The target is a bacterial YCII-related domain-containing protein.

Target sequence: MNHYLVLLIRRPQLDPAVVPLHLAYLERLRGEGRVQLSGGFSDKSGGAYLLHAADLAEATALVHQDPAHVSGGWDITVHEWLAH

Starting minibinder sequence: SVEREVRRVMAGDSERELEDLERAMEGYSQRELQTVMAVLAEELKRNLAIAAREKGEARERAERKIERAYRIAAAAAEYAYFA

A model of the two together, with the target as the first chain:
């Protein structure tokens, strides 16, 4: 499994009702061992989560299922993170 | 507990109780706001499923629960640091 840093930056017209659904998705992935760390930035500009996947294609597919991605309320980028 | 309070407000239809919860959340910790969101996610999943498969009063009641959950989520999101 490789590590992917998923960055989410809020767009101005983010629907706050998506937030509970997004957090539930992350909790499901955490229960499956796919998400290790997640949280929001202190300035409320967005947040990040650490995703475990076999490759970038799998990581991207998991991110595309996130209600945050589906809603279009965040600018989302996925980066392989060579952490140690 | 915050979980019990959110479930109680979601179970009823009192505008006053909803408004009281909205105001109280200004003083909640980030962990407490996460608990609010977890309860709302459960409520949304349940009621969206009902609204998709039912008609008539059952559907209308589920839609009112969805709207109530959306209001609480909007208030919580004002104070929360979520991804």
């Amino acid at each position: 499994m490789n590590h992917y840093l998923v960055l989410l930056i809020r767009r101005p017209q983010l629907d706050p009702a998506v937030v509970p659904l997004h957090l539930a998705y992350l909790e499901r992935l955490r229960g499956e061992g796919r998400v290790q760390l997640s949280g929001g930035f202190s300035d409320k500009s967005g947040g990040a989560y650490l995703l475990h996947a076999a490759d970038l294609a799998e990581a991207t597919a998991l991110v595309h299922q996130d209600p945050a991605h589906v809603s279009g309320g965040w600018d989302i980028t996925v980066h392989e993170w060579l952490a140690h | 507990s915050v979980e019990r309070e959110v479930r109680r407000v979601m179970a009823g239809d009192s505008e006053r109780e909803l408004e009281d919860l909205e105001r109280a959340m200004e003083g909640y910790s980030q962990r407490e706001l996460q608990t609010v969101m977890a309860v709302l996610a459960e409520e949304l999943k349940r009621n969206l499923a009902i609204a998709a498969r039912e008609k008539g009063e059952a559907r209308e009641r589920a839609e009112r629960k969805i709207e109530r959950a959306y209001r609480i989520a909007a208030a919580a999101a004002e104070y929360a640091y979520f991804a």

All structures and binding effects described here are model predictions, not experimental findings.

## Design 1: Leu44Arg

After Leu44Arg, the binder is predicted to lose affinity relative to the starting sequence, our first baseline. Leu44, in binder helix 3, rests against the target's Pro20 and Leu21. With arginine there, the model cannot place the binder confidently. A charged group plausibly suits this nonpolar patch poorly, and leucine stays.

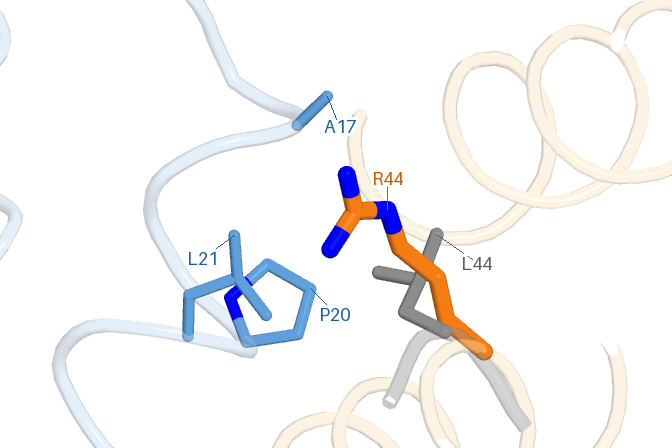
Leu44Arg laid onto the baseline pose, with the old side chain gray, the new one orange, and target Ala17, Pro20 and Leu21 blue. In every panel, a dashed line is a polar contact in that particular model; the description keeps to bonds found in a majority of the models.

## Design 2: Ala77Met

Carrying Ala77Met, the binder is greatly improved in predicted binding. Alanine at this helix 4 position makes no steady contact, whereas methionine reaches the target's Leu14, Pro16 and Val19. Its flexible, nonpolar chain probably fills space that alanine leaves empty. Binder Leu44, Lys45 and Ala83 also gain contacts with target Ala17, Leu21 and Gly39, respectively. This design becomes the baseline.

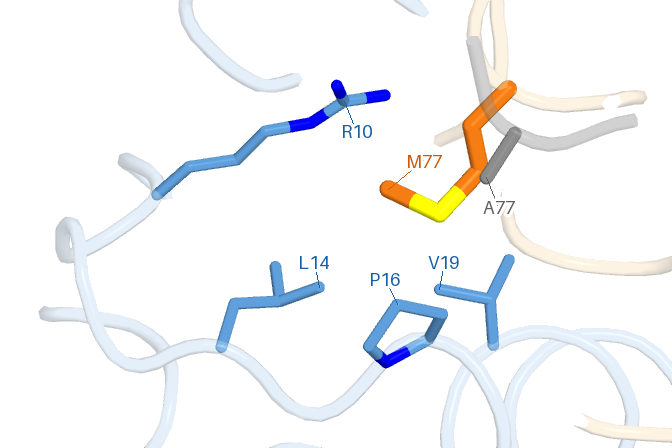
Ala77Met beside target Arg10, Leu14, Pro16 and Val19.

## Design 3: Ala74Gln

This design carries Ala74Gln and roughly matches the baseline in modelled binding. Both residues touch the target's Pro16 from helix 4. The longer, polar glutamine finds no additional partner, which may be why little changes. Alanine is kept.

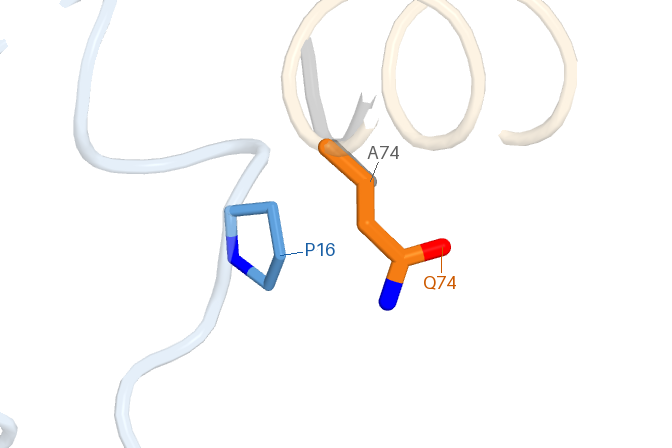
Ala74Gln next to target Pro16.

## Design 4: Met77Trp

Per the model, Met77Trp severely impairs recognition of the target. Tryptophan keeps methionine's partners and adds the target's Arg10. Elsewhere, binder Ala83 gains a backbone hydrogen bond to target His22, while binder Tyr81 stops packing against target Gly40. The bulky ring may shift how the binder sits, so extra contacts need not mean a better fit. Methionine stays.

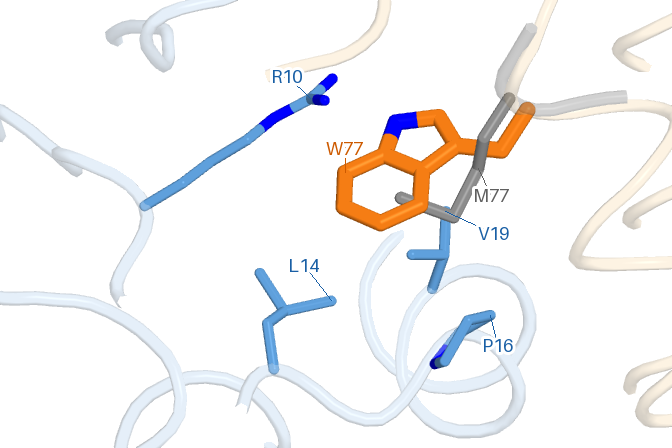
Met77Trp among target Arg10, Leu14, Pro16 and Val19.

## Design 5: Met77Phe

For the Met77Phe variant, the computed verdict is strongly detrimental. Phenylalanine touches the target's Arg10, Leu14 and Val19, but both it and binder Ala73 lose contact with target Pro16. Together with the tryptophan result, this suggests that a rigid ring cannot follow the surface as methionine does. The baseline is unchanged.

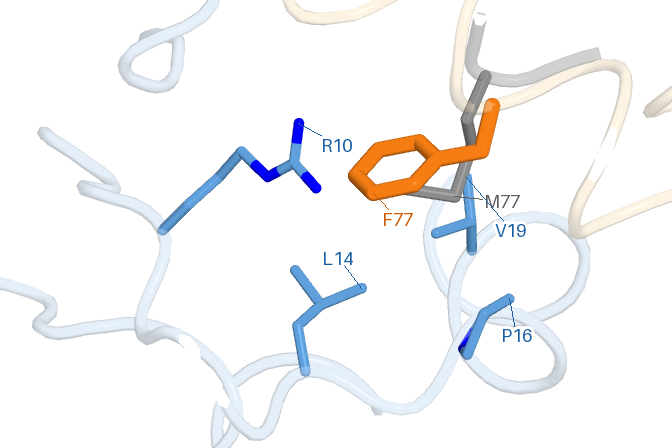
Met77Phe with target Arg10, Leu14, Pro16 and Val19.

## Design 6: Phe82Ser

The model says Phe82Ser greatly weakens the interface. Phe82, in the binder's C-terminal loop, lies against the target's Val19 and Leu23. The serine variant has no reliable bound structure, so there are no new contacts to explain the loss. Phenylalanine remains.

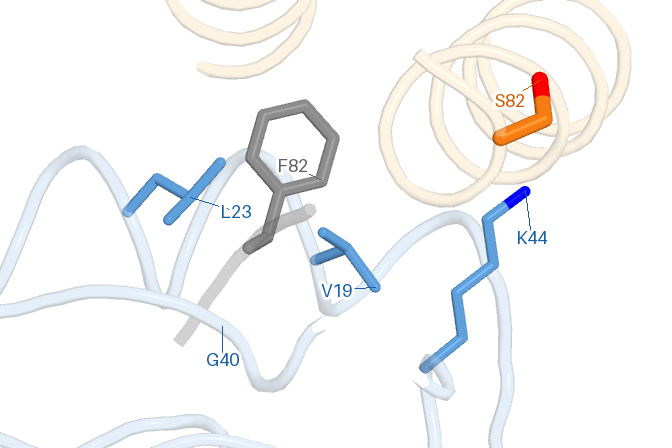
Phe82Ser laid onto the baseline pose, near target Val19, Leu23, Gly40 and Lys44.

## Design 7: Lys45Gln

After Lys45Gln, the binder is expected to gain affinity over the baseline. Lysine in helix 3 leans on the target's Leu21, whereas glutamine only grazes Leu21 and Ala24. Removing a charge beside nonpolar residues may help, though the contacts alone do not explain the gain. Gln45 joins Met77 in the baseline.

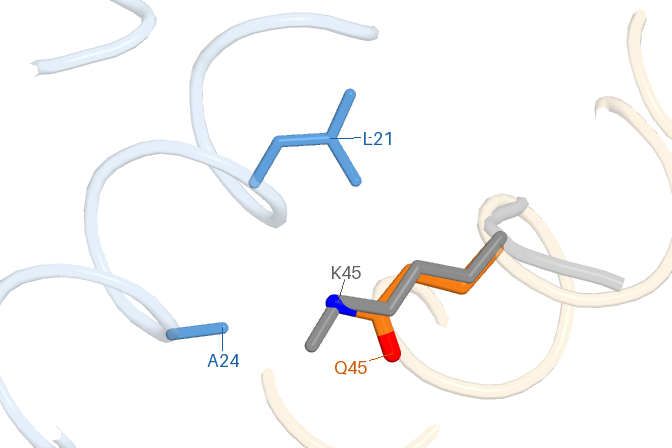
Lys45Gln beside target Leu21 and Ala24.

## Design 8: Phe82Gln

Carrying Phe82Gln, the binder is heavily impaired in predicted binding. An amide replaces the ring that meets the target's Val19 and Leu23. As with serine, the model settles on no dependable arrangement, leaving the structural cause open. The substitution is dropped.

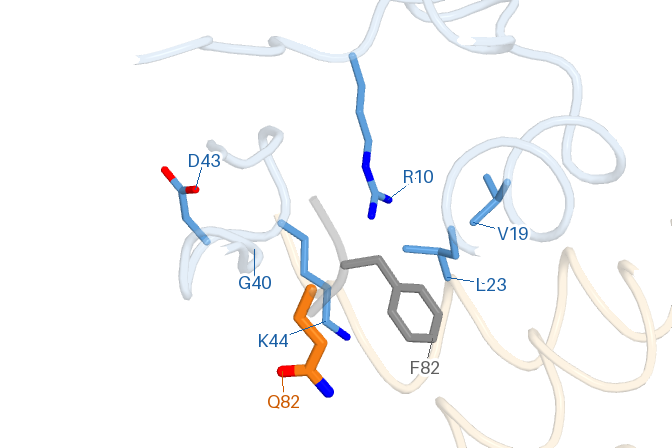
Phe82Gln overlaid on the baseline pose, with target residues including Val19, Leu23 and Gly40.

## Design 9: Phe82Met

Here the binder carries Phe82Met and underperforms the baseline in modelled binding. Methionine preserves the contacts with target Val19 and Leu23, and its backbone forms a hydrogen bond with that of target Gly40. Meanwhile, binder Tyr70 loses touch with target Ala17. These mixed changes do not clearly explain the decline, and Phe82 is retained.

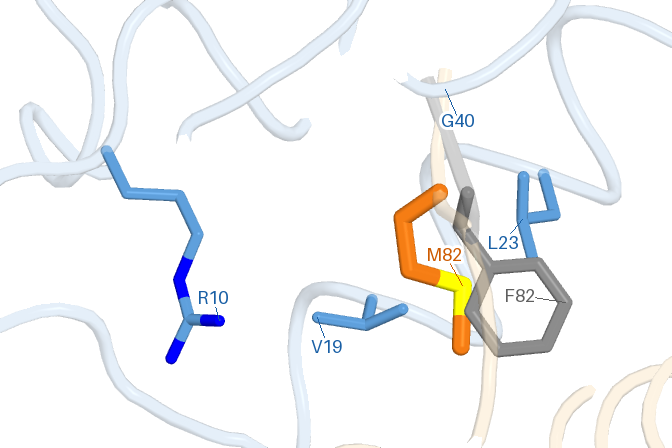
Phe82Met near target Arg10, Val19, Leu23 and Gly40.

## Design 10: Leu40Phe

Per the model, Leu40Phe sharply impairs recognition. Leucine in helix 3 sits on the target's Pro20, while phenylalanine meets Pro16 and Ala17 instead. Binder Met37 trades target Leu23 for Pro16, and binder Leu44 loses target Ala17 and Pro20. The larger ring appears to displace the helix, and new hydrogen bonds from binder Tyr70 and Met77 do not seem to compensate. Leucine stays.

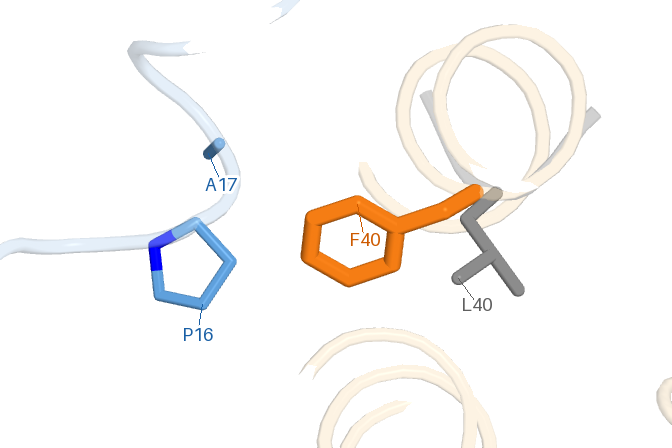
Leu40Phe at target Pro16 and Ala17, with the old binder laid onto the new pose.

## Design 11: Leu48Trp

The computed verdict on Leu48Trp is detrimental. Leucine in helix 3 only brushes the target's Leu21, and tryptophan makes fuller contact with it. That added packing does not account for the loss. The baseline keeps leucine.

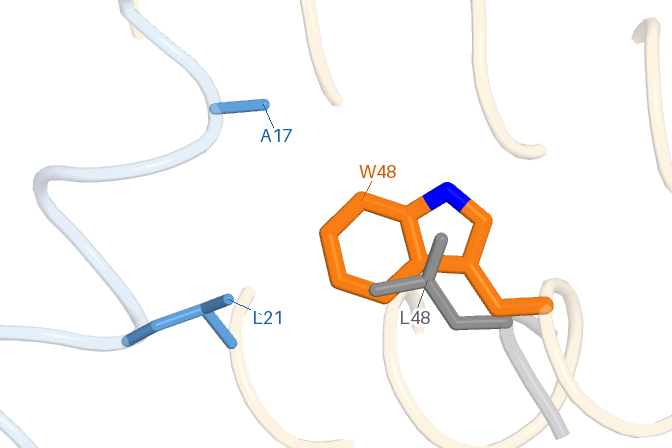
Leu48Trp beside target Ala17 and Leu21.

## Design 12: Ala73Arg

The model says Ala73Arg severely weakens the interface. Alanine in helix 4 nestles against the target's Pro16 and Pro20, while the arginine variant cannot be positioned with confidence. A space that suits a methyl group probably has no room for a long, charged chain. Alanine remains.

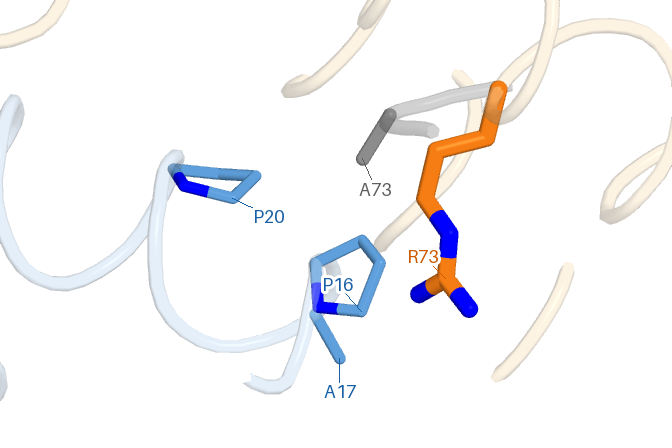
Ala73Arg with target Pro16, Ala17 and Pro20.

## Design 13: Tyr70Arg

After Tyr70Arg, the binder shows a predicted gain in affinity. Tyrosine in helix 4 lies against the target's Asp15 and Ala17. Arginine forms a salt bridge with Asp15 and packs along target Pro16 and Ala17. Pairing opposite charges while preserving packing likely explains the benefit, and Arg70 enters the baseline.

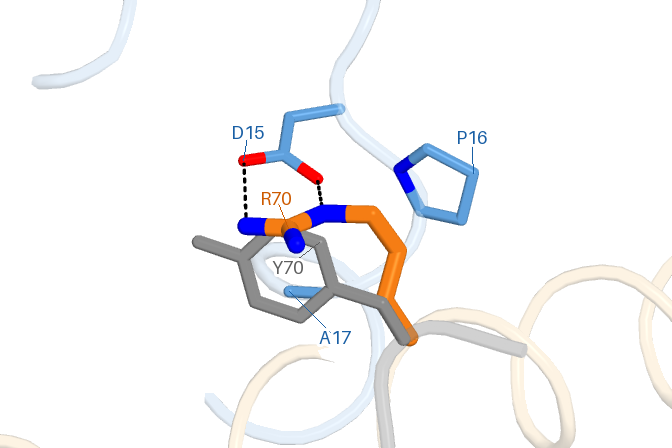
Tyr70Arg next to target Asp15, Pro16 and Ala17.

## Design 14: Arg70Asp

Carrying Arg70Asp, the binder is impaired in modelled binding. Aspartate still touches the target's Pro16 and Ala17, and hydrogen-bonds to the latter's backbone. However, the salt bridge gives way to a negative charge close to target Asp15. Repulsion is the likely cost, supporting the idea that charge matters here. Arginine stays.

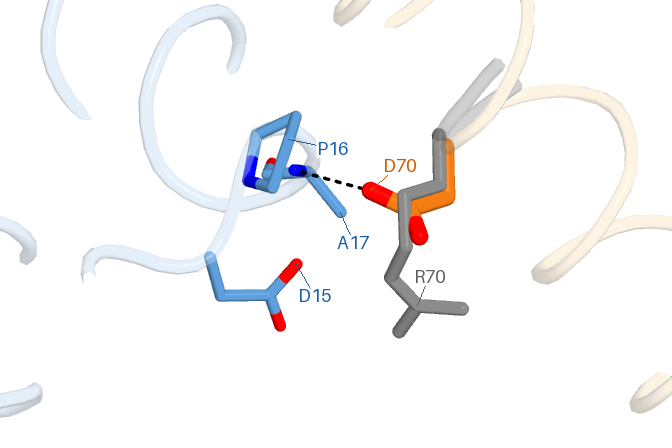
Arg70Asp next to target Asp15, Pro16 and Ala17.

## Design 15: Phe82Asp

This design carries Phe82Asp and is predicted to bind about as well as the baseline. Phe82 now contacts only the target's Leu23, as does aspartate, though binder Tyr81 loses its packing against target Gly40. The contacts do not explain why aspartate is tolerated when serine, glutamine and methionine, tried on earlier baselines, are not. Hydrophobicity alone cannot be the rule. Phenylalanine is kept.

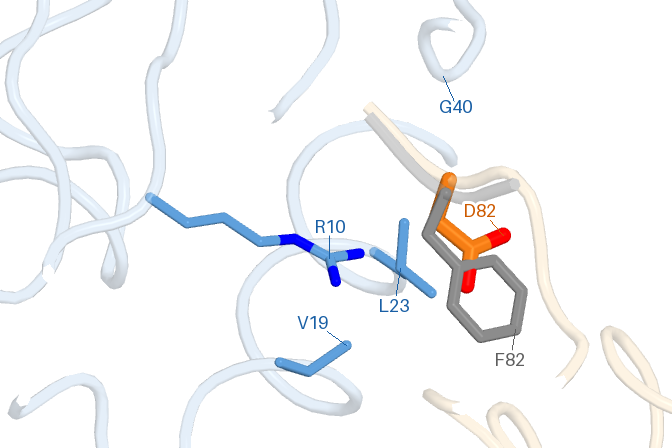
Phe82Asp near target Arg10, Val19, Leu23 and Gly40.

## Design 16: Tyr81Asp

Per the model, Tyr81Asp probably leaves recognition intact. This loop position gives up packing against the target's Gly40, Ser42 and Lys44 but keeps its backbone hydrogen bond with Gly40. Binder Phe82 adds a backbone bond to that glycine, and binder Ala80 replaces Glu78 in bonding to target Lys44. Backbone interactions may therefore matter more here than the ring. The baseline stands.

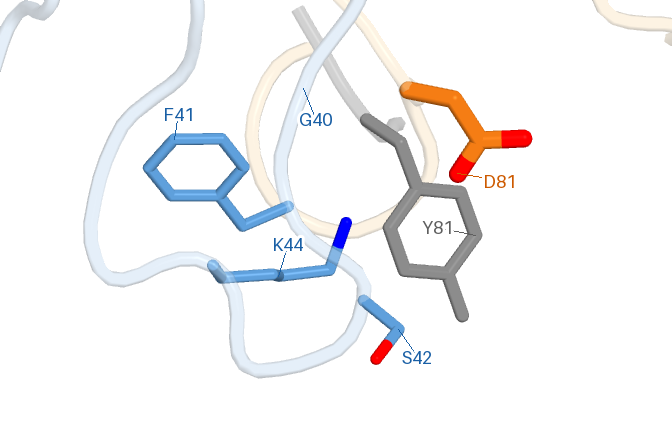
Tyr81Asp beside target Gly40, Phe41, Ser42 and Lys44.

## What the predictions favor

Design 13 ranks highest, combining Ala77Met, Lys45Gln and Tyr70Arg. It has a confidently modelled interface and far better predicted binding than the start.

Its sequence: SVEREVRRVMAGDSERELEDLERAMEGYSQRELQTVMAVLAEELQRNLAIAAREKGEARERAERKIERARRIAAAAMEYAYFA

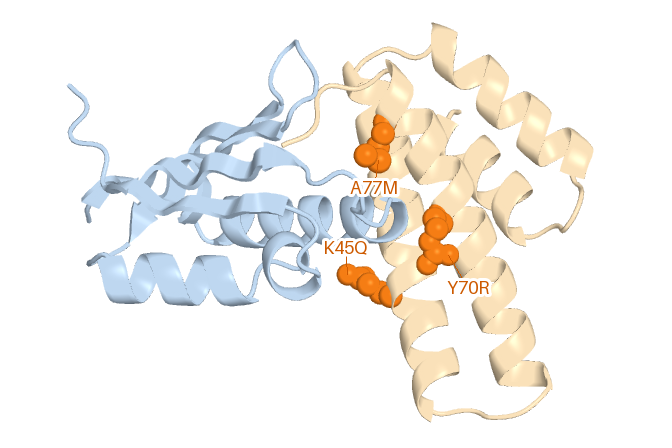
The final complex, with the target pale blue, the binder pale orange, and side chains that differ from the start as orange spheres.

The predictions favor a close nonpolar fit over the target's Leu14, Pro16, Ala17, Val19, Pro20, Leu21 and Leu23. Binder helix 3 supplies Met37, Leu40, Ala41 and Leu44, while helix 4 supplies a small Ala73 and a flexible Met77. Beside this patch, they favor a positive charge at binder position 70, facing target Asp15, and neutral glutamine over lysine at 45.

The binder's terminal loop adds backbone hydrogen bonds to target Gly40 and Lys44. Binder position 81 tolerates aspartate, as 74 tolerates glutamine, while at 82 only aspartate matches phenylalanine among the residues tried. The predictions disfavor aromatic rings at binder positions 40 and 77, tryptophan at 48, arginine at 44 and 73, a negative charge at 70, and serine, glutamine or methionine at 82.